# Minibinder substitutions against a bacterial DUF2249 protein

A phenylalanine on one of the target's helices offered a broad aromatic surface in a site otherwise rich in histidines. The target was a bacterial DUF2249 domain-containing protein, and its partner a 93-residue minibinder. All structures, and every gain, loss or tie described here, were computed rather than measured.

Target sequence: MPNQELDLRAIPHGQRHGLVFAAFDELKLNESFVLVNDHDPNPLRMQMDFMRHGQLGWEYLERGPEAFRVKISRVAEARGKDGK

Starting binder: SNEEEFTPEELAKNVKKIIKTIKNAKKIIKEKKKKLKKKKDDDDDAEALEAEIYDNLDMIKTFKKFLKENKERIIEVVKDPKLLKELEKILKQ

A model of the two together, with the target as the first chain:
């Protein structure tokens, strides 16, 4: 799956995090996308690190001032439904 | 949610980290709201400030949900009375 951008800047804030989680949950192992945001998405990183423990790869590609770009990757498989 | 996989020690560490994170996020929200009051709605900086506030509020909501859902186990595992008092305070809000 090619790297694609998910640009949150045009999306209402109430919808942003749900879209990022949905995009992450569709990634296969070693797939990634680039998140684009108008501010540091560190709270989102903390949520994802916790909610998808051990699965998340997070690499800042650009740290402002105009835009933050983060490569979000799946580095381990989702645990599956039988207990996780 | 990965609460099943935490040992008692890991759970205590995560609870401490979560409480610290919530407290810091509340401080950030207060600071950003103060800045936002000084700006007009037509300012691009205002939009970014609103998004930052929302992101921190959403993170608090997520972490409070975890604390609430695991309250009984946390109380059994966490021995630090100061941390338990902070937990109780956060869950009342």
């Amino acid at each position: 799956m090619p790297n694609q951008e998910l640009d949150l800047r045009a999306i209402p804030h109430g919808q942003r995090h749900g879209l990022v989680f949905a995009a992450f949950d569709e990634l296969k192992l070693n797939e990634s996308f680039v998140l684009v945001n108008d501010h540091d998405p560190n709270p989102l990183r903390m949520q994802m690190d916790f909610m998808r423990h051990g699965q998340l790869g997070w690499e800042y590609l650009e740290r402002g001032p105009e835009a933050f770009r983060v490569k979000i990757s799946r580095v381990a498989e989702a645990r599956g439904k039988d207990g996780k | 949610s990965n609460e099943e996989e935490f040992t008692p020690e890991e759970l205590a560490k995560n609870v401490k980290k979560i409480i610290k994170t919530i407290k810091n996020a509340k401080k950030i929200i207060k600071e950003k709201k103060k800045k936002l009051k000084k700006k007009k709605d037509d300012d691009d900086d205002a939009e970014a400030l609103e998004a930052e506030i929302y992101d921190n509020l959403d993170m608090i909501k997520t972490f409070k949900k975890f604390l609430k859902e695991n309250k009984e186990r946390i109380i059994e595992v966490v021995k630090d009375p100061k941390l338990l008092k902070e937990l109780e305070k956060i869950l009342k809000q």

Initially, binder Phe6, Ile18, Phe63 and Phe66 surrounded that phenylalanine, Phe50. Along the binder's second helix, Asp55, Asp58 and Thr62 supplied hydrogen bonds to a polar patch of target His17, His39 and Gln47. Each candidate was built on the running best and compared with it.

## E5P/A48F/E52A

Checked in silico, E5P/A48F/E52A looked like a downgrade. Pro5 only grazed target Arg79, Phe48 found no lasting partner, and Ala52 lost the glutamate's packing against target His39. Binder Thr21 reached target Met46, but the loss by His39 may have mattered more.

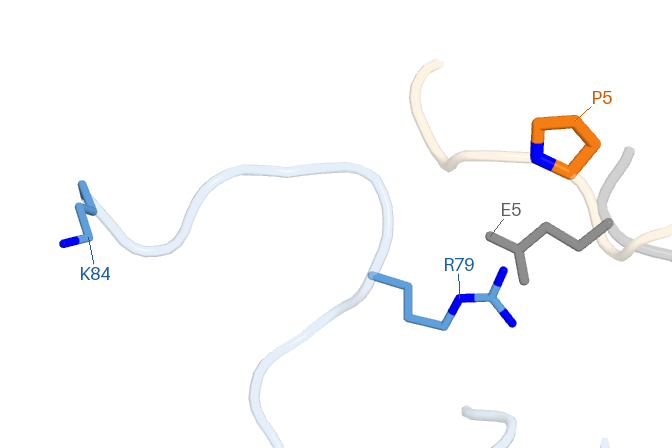
E5P near target Arg79 and Lys84, with the old side chain gray, the new one orange and target residues blue. In every panel, a dashed line is a polar contact in that particular model; only those that persist from model to model count as bonds in the text.

## N2L/A48P/F66V

The predicted verdict on N2L/A48P/F66V was no real change. Pro48 settled against target Asp38, and Val66 still touched target Phe50. Leu2 joined Phe50 as binder Phe6 left it, so one hydrophobic contact may have stood in for another. The starting design stayed.

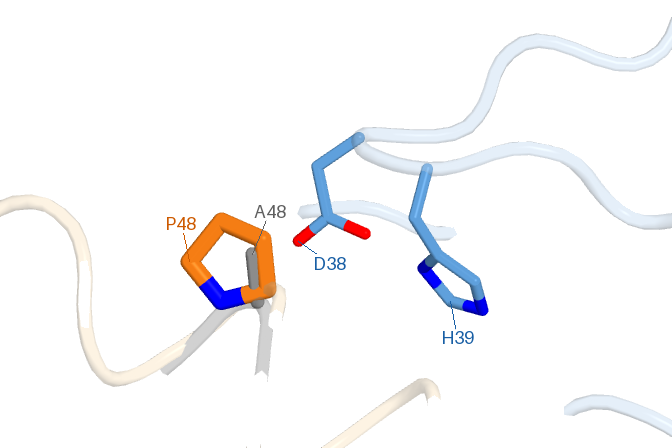
A48P beside target Asp38 and His39.

## E47R/E52A/F63Y

The E47R/E52A/F63Y variant was predicted to bind worse. Arg47 lost the glutamate's faint contact with target His13, while Ala52 and Tyr63 still met target His39 and Phe50, respectively. Binder Phe6 left Phe50, as it had in the preceding tie, so the contacts offered no clear explanation.

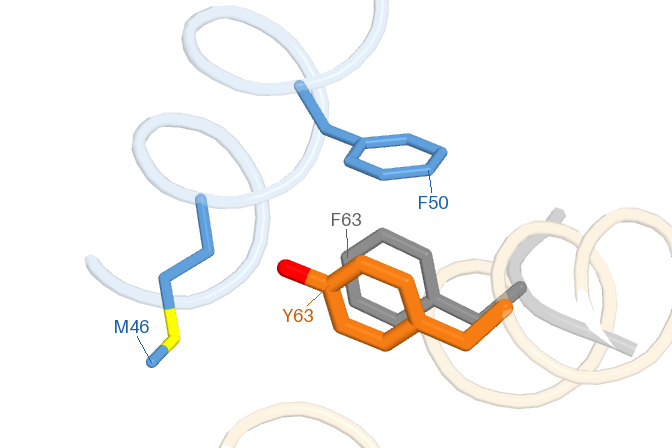
F63Y with target Met46 and Phe50.

## S1T/D55E

S1T/D55E weakened modelled binding. Position 1 stayed off the interface. Asp55 had hydrogen-bonded to target His17 and His39 and packed against Pro43; the longer Glu55 exchanged all this for a salt bridge with target Arg16. The shorter acid seemed to fit the histidines better.

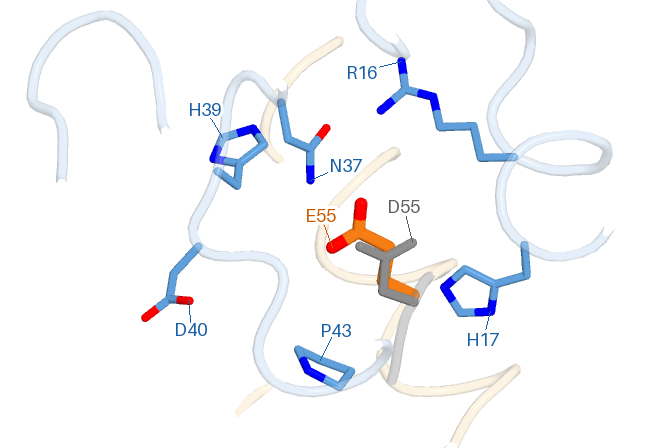
D55E among target Arg16, His17, His39 and Pro43.

## A48I

The A48I variant's computed grip was tighter than before. Ala48 had only brushed target Asp38 and His39, whereas isoleucine packed against Asp38, its branched side chain probably filling a gap. This candidate became the running best.

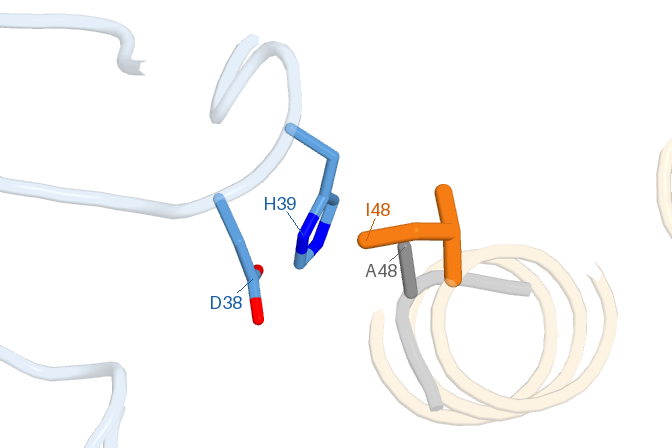
A48I next to target Asp38 and His39.

## M59Q/F63W

In silico, M59Q/F63W looked like a major downgrade. Met59 had spanned target Pro43, Met46 and Gln47, but the polar Gln59 held only Pro43. Trp63 met target Gln47 and Phe50, while binder Thr62 lost its Gln47 hydrogen bond and its packing on target Met51. Lost hydrophobic coverage and crowding were both plausible causes.

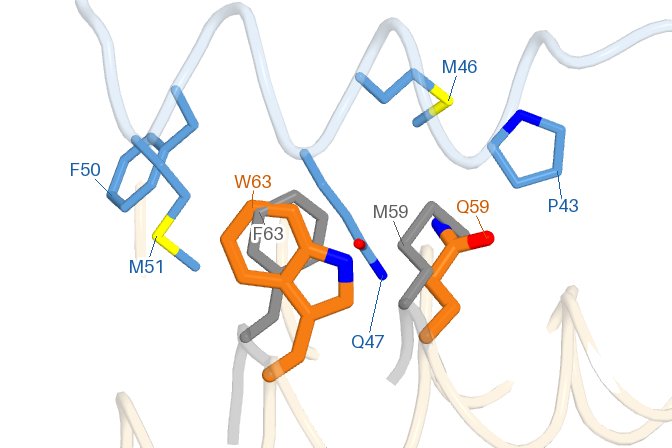
M59Q/F63W facing target Pro43, Met46, Gln47, Phe50 and Met51.

## I48L/D58E

For I48L/D58E, the computed verdict was poorer binding. Leu48 preserved the contact with target Asp38. Glu58 still rested on target His17 but lacked the aspartate's hydrogen bonds to it and to Gln47, and binder Asp55 lost its His17 bond too. The extra methylene probably misplaced the carboxylate.

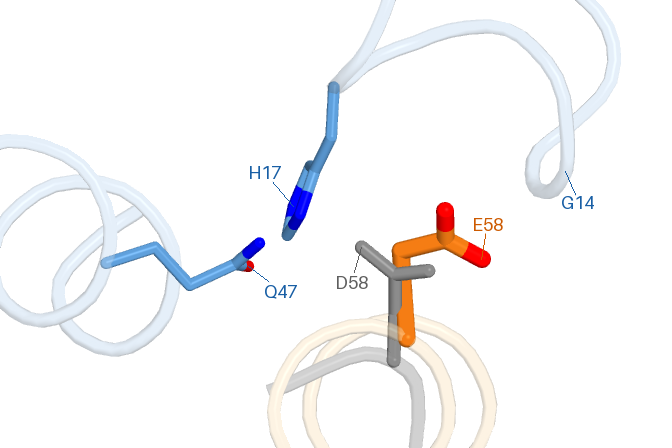
D58E with target Gly14, His17 and Gln47.

## E3I/E52Q

The E3I/E52Q variant was expected to bind better. Position 3 remained off the interface, and Gln52 lay against target His39 as glutamate had. The contacts did not explain the gain, though shedding negative charge near target Asp38 might have helped. Both substitutions entered the running best.

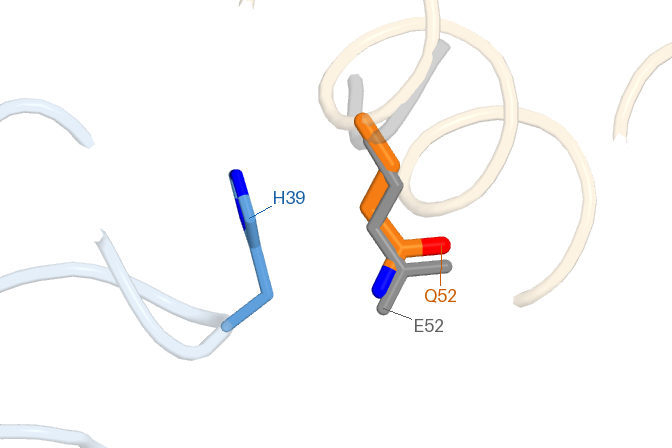
E52Q against target His39.

## N2A/E4D/A12P

N2A/E4D/A12P improved predicted binding. None of the old residues had held the target. Now Ala2 packed against target Met51 and Asp4 skimmed Arg79, while Pro12 made no contact. Binder Glu5 gained packing on target Ala78 and a hydrogen bond to the Arg79 backbone, and binder Glu10 bonded to target His53. Together the substitutions apparently repositioned the binder's N-terminal region, and all were carried forward.

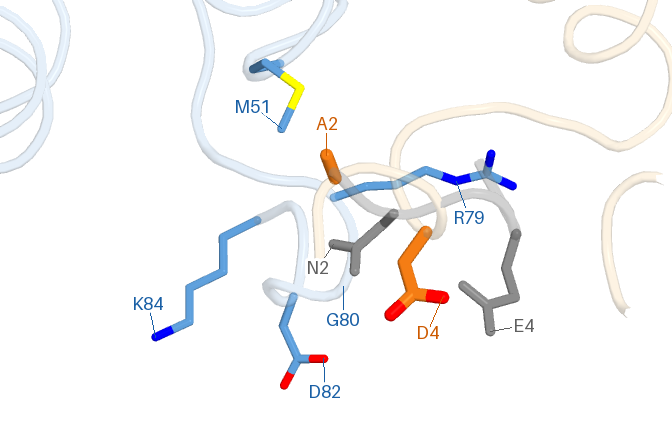
N2A/E4D near target Met51 and Arg79.

## I18V/F63S

The modelled grip of I18V/F63S was far looser. Val18 scarcely reached target Phe50, and Ser63 traded aromatic packing for a hydrogen bond to target Gln47. The binder shifted, forming some new contacts but pulling its Ala2, Phe6 and Glu10 from their partners. Shrinking both side chains probably undermined the pocket around Phe50.

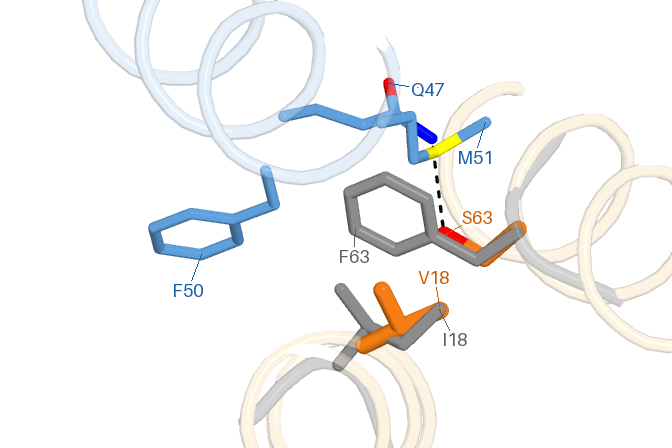
I18V/F63S with target Gln47, Phe50 and Met51, the old binder overlaid on the new pose.

## E10D/N14S/Q52E

Checked computationally, E10D/N14S/Q52E looked like a wash. Asp10 kept the hydrogen bond to target His53, Ser14 stayed on Phe50, and Glu52 stayed on His39. Restoring this glutamate at no net cost cast doubt on a charge explanation for the earlier gain. The running best was unchanged.

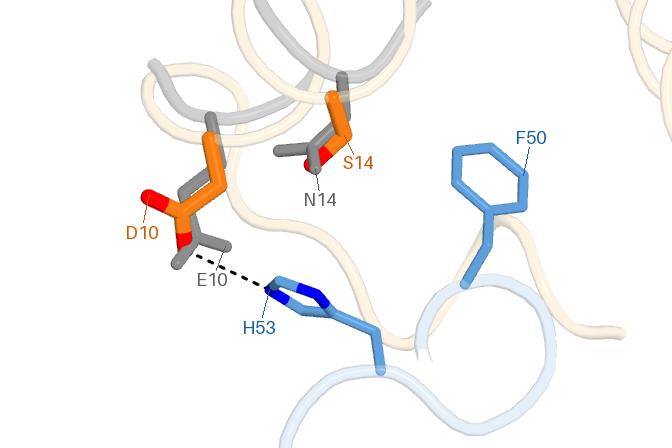
E10D/N14S beside target Phe50 and His53.

## F6W

The predicted verdict on F6W was much worse binding. Like phenylalanine, Trp6 packed against target Phe50 and His53, but binder Glu10 lost its hold on His53. Binder Glu5 left target Ala78, although it gained a salt bridge with Arg79. The larger indole seemed to displace its neighbors.

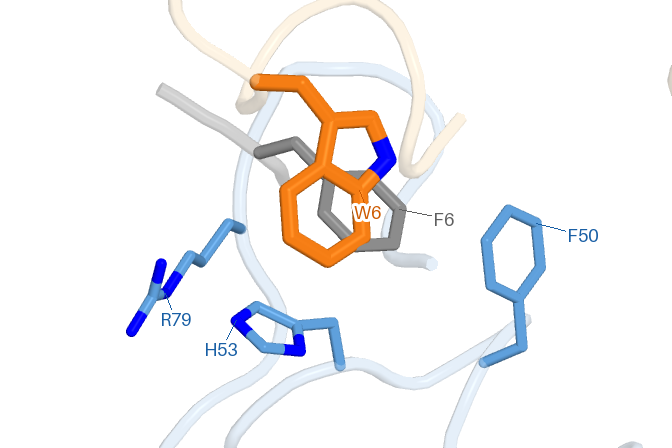
F6W among target Phe50, His53 and Arg79.

## F63Q

The F63Q variant bound worse in the prediction. Phe63 had packed against target Gln47 and Phe50, whereas glutamine only brushed Met46 and Phe50. Binder Asn14 also slipped off Phe50, and binder Phe66 off target Met51. The ring apparently supported the surrounding packing as well as its own.

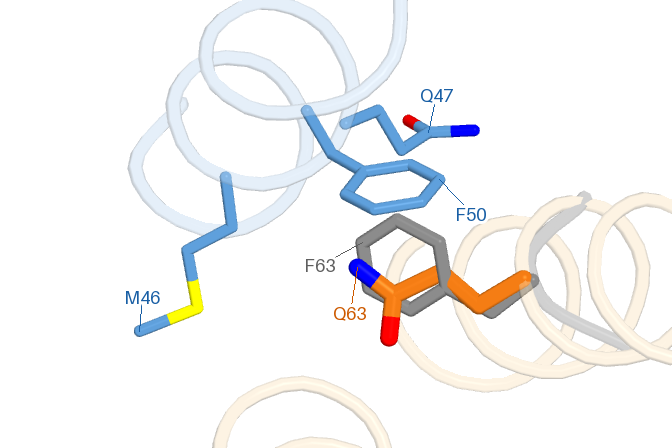
F63Q with target Met46, Gln47 and Phe50.

## E5K/N14G/A51S

E5K/N14G/A51S had little effect on computed binding and was not kept. Lys5 retained the hydrogen bond to target Arg79's backbone, suggesting that it did not require an acid. Ser51 gained a hydrogen bond to target His13, perhaps offsetting Gly14's fainter contact with Phe50 and binder Ile48's departure from target Asp38.

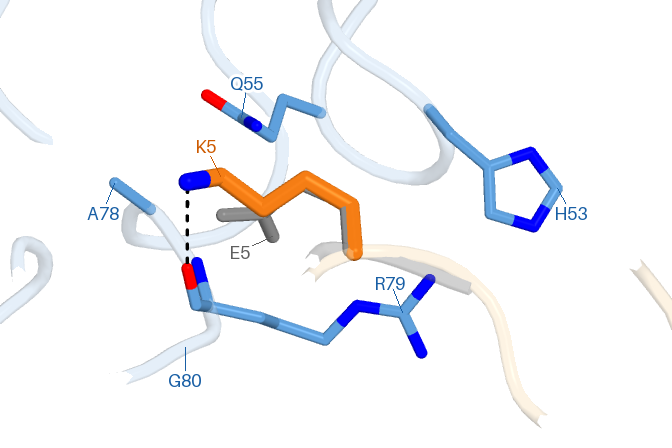
E5K near target His53, Ala78 and Arg79.

## F6N/T62Y

The predicted grip of F6N/T62Y was much looser. Asn6 abandoned target Phe50 and His53, and binder Glu5 and Glu10 lost their hydrogen bonds. Tyr62 covered target Gln47 and Met51 but lacked threonine's hydrogen bond to Gln47, which bonded instead to binder Met59's backbone. Either substitution could have driven the decline.

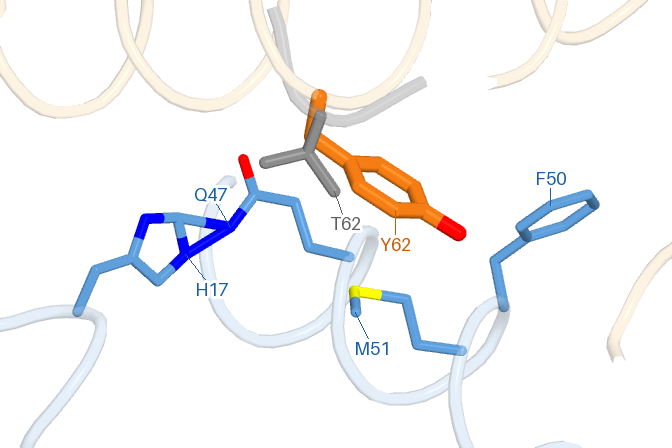
T62Y with target His17, Gln47, Phe50 and Met51.

## T62I/F63H

In silico, T62I/F63H looked like a step down. Ile62 reached target Phe21 but had no hydroxyl to bond with Gln47. The smaller, more polar His63 kept target Phe50 but lost Gln47, and binder Ile48 and Gln52 left target Asp38 and His39. The added hydrophobic contact apparently could not cover these losses.

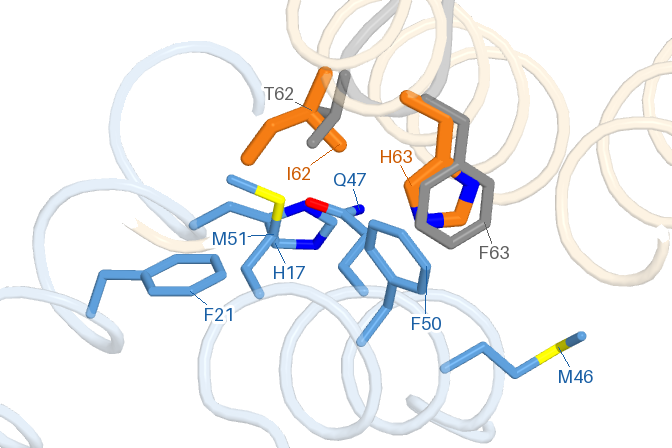
T62I/F63H facing target Phe21, Gln47, Phe50 and Met51.

## The final design and the target's preferences

The best design overall carried N2A/E3I/E4D/A12P/A48I/E52Q. It was predicted to bind far better than the start, with a confidently modelled interface.

Final binder: SAIDEFTPEELPKNVKKIIKTIKNAKKIIKEKKKKLKKKKDDDDDAEILEAQIYDNLDMIKTFKKFLKENKERIIEVVKDPKLLKELEKILKQ

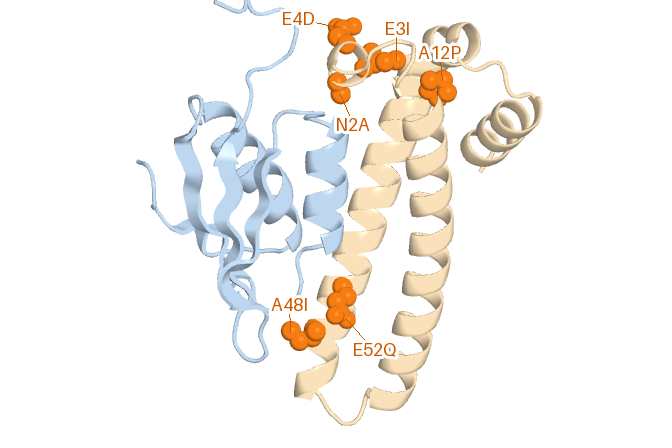
The final complex, with the target pale blue, the binder pale orange and side chains that differ from the start as orange spheres.

The predictions favored a snug hydrophobic pocket around target Phe50, built from binder Phe6, Ile18, Phe63 and Phe66, with Met59 covering target Pro43, Met46 and Gln47. Phenylalanine suited positions 6 and 63: tryptophan at 6 and glutamine at 63 each hurt alone, and every other replacement there appeared in a poorer candidate.

At the target's polar patch, the models favored short hydrogen-bonding side chains: binder Asp55 for His39, Asp58 for His17 and Gln47, and Thr62 for Gln47. Isoleucine at binder position 48 helped beside target Asp38. Extending the interface to target His53 and Arg79 through binder positions 10 and 5 accompanied a further gain, and those positions, like 14 and 52, tolerated some variation.

The changes to avoid, by these predictions, were resizing the phenylalanines at 6 and 63 or making them polar and, on evidence from combined substitutions only, lengthening the aspartates at 55 and 58, making position 59 polar or replacing Thr62 with a bulkier residue.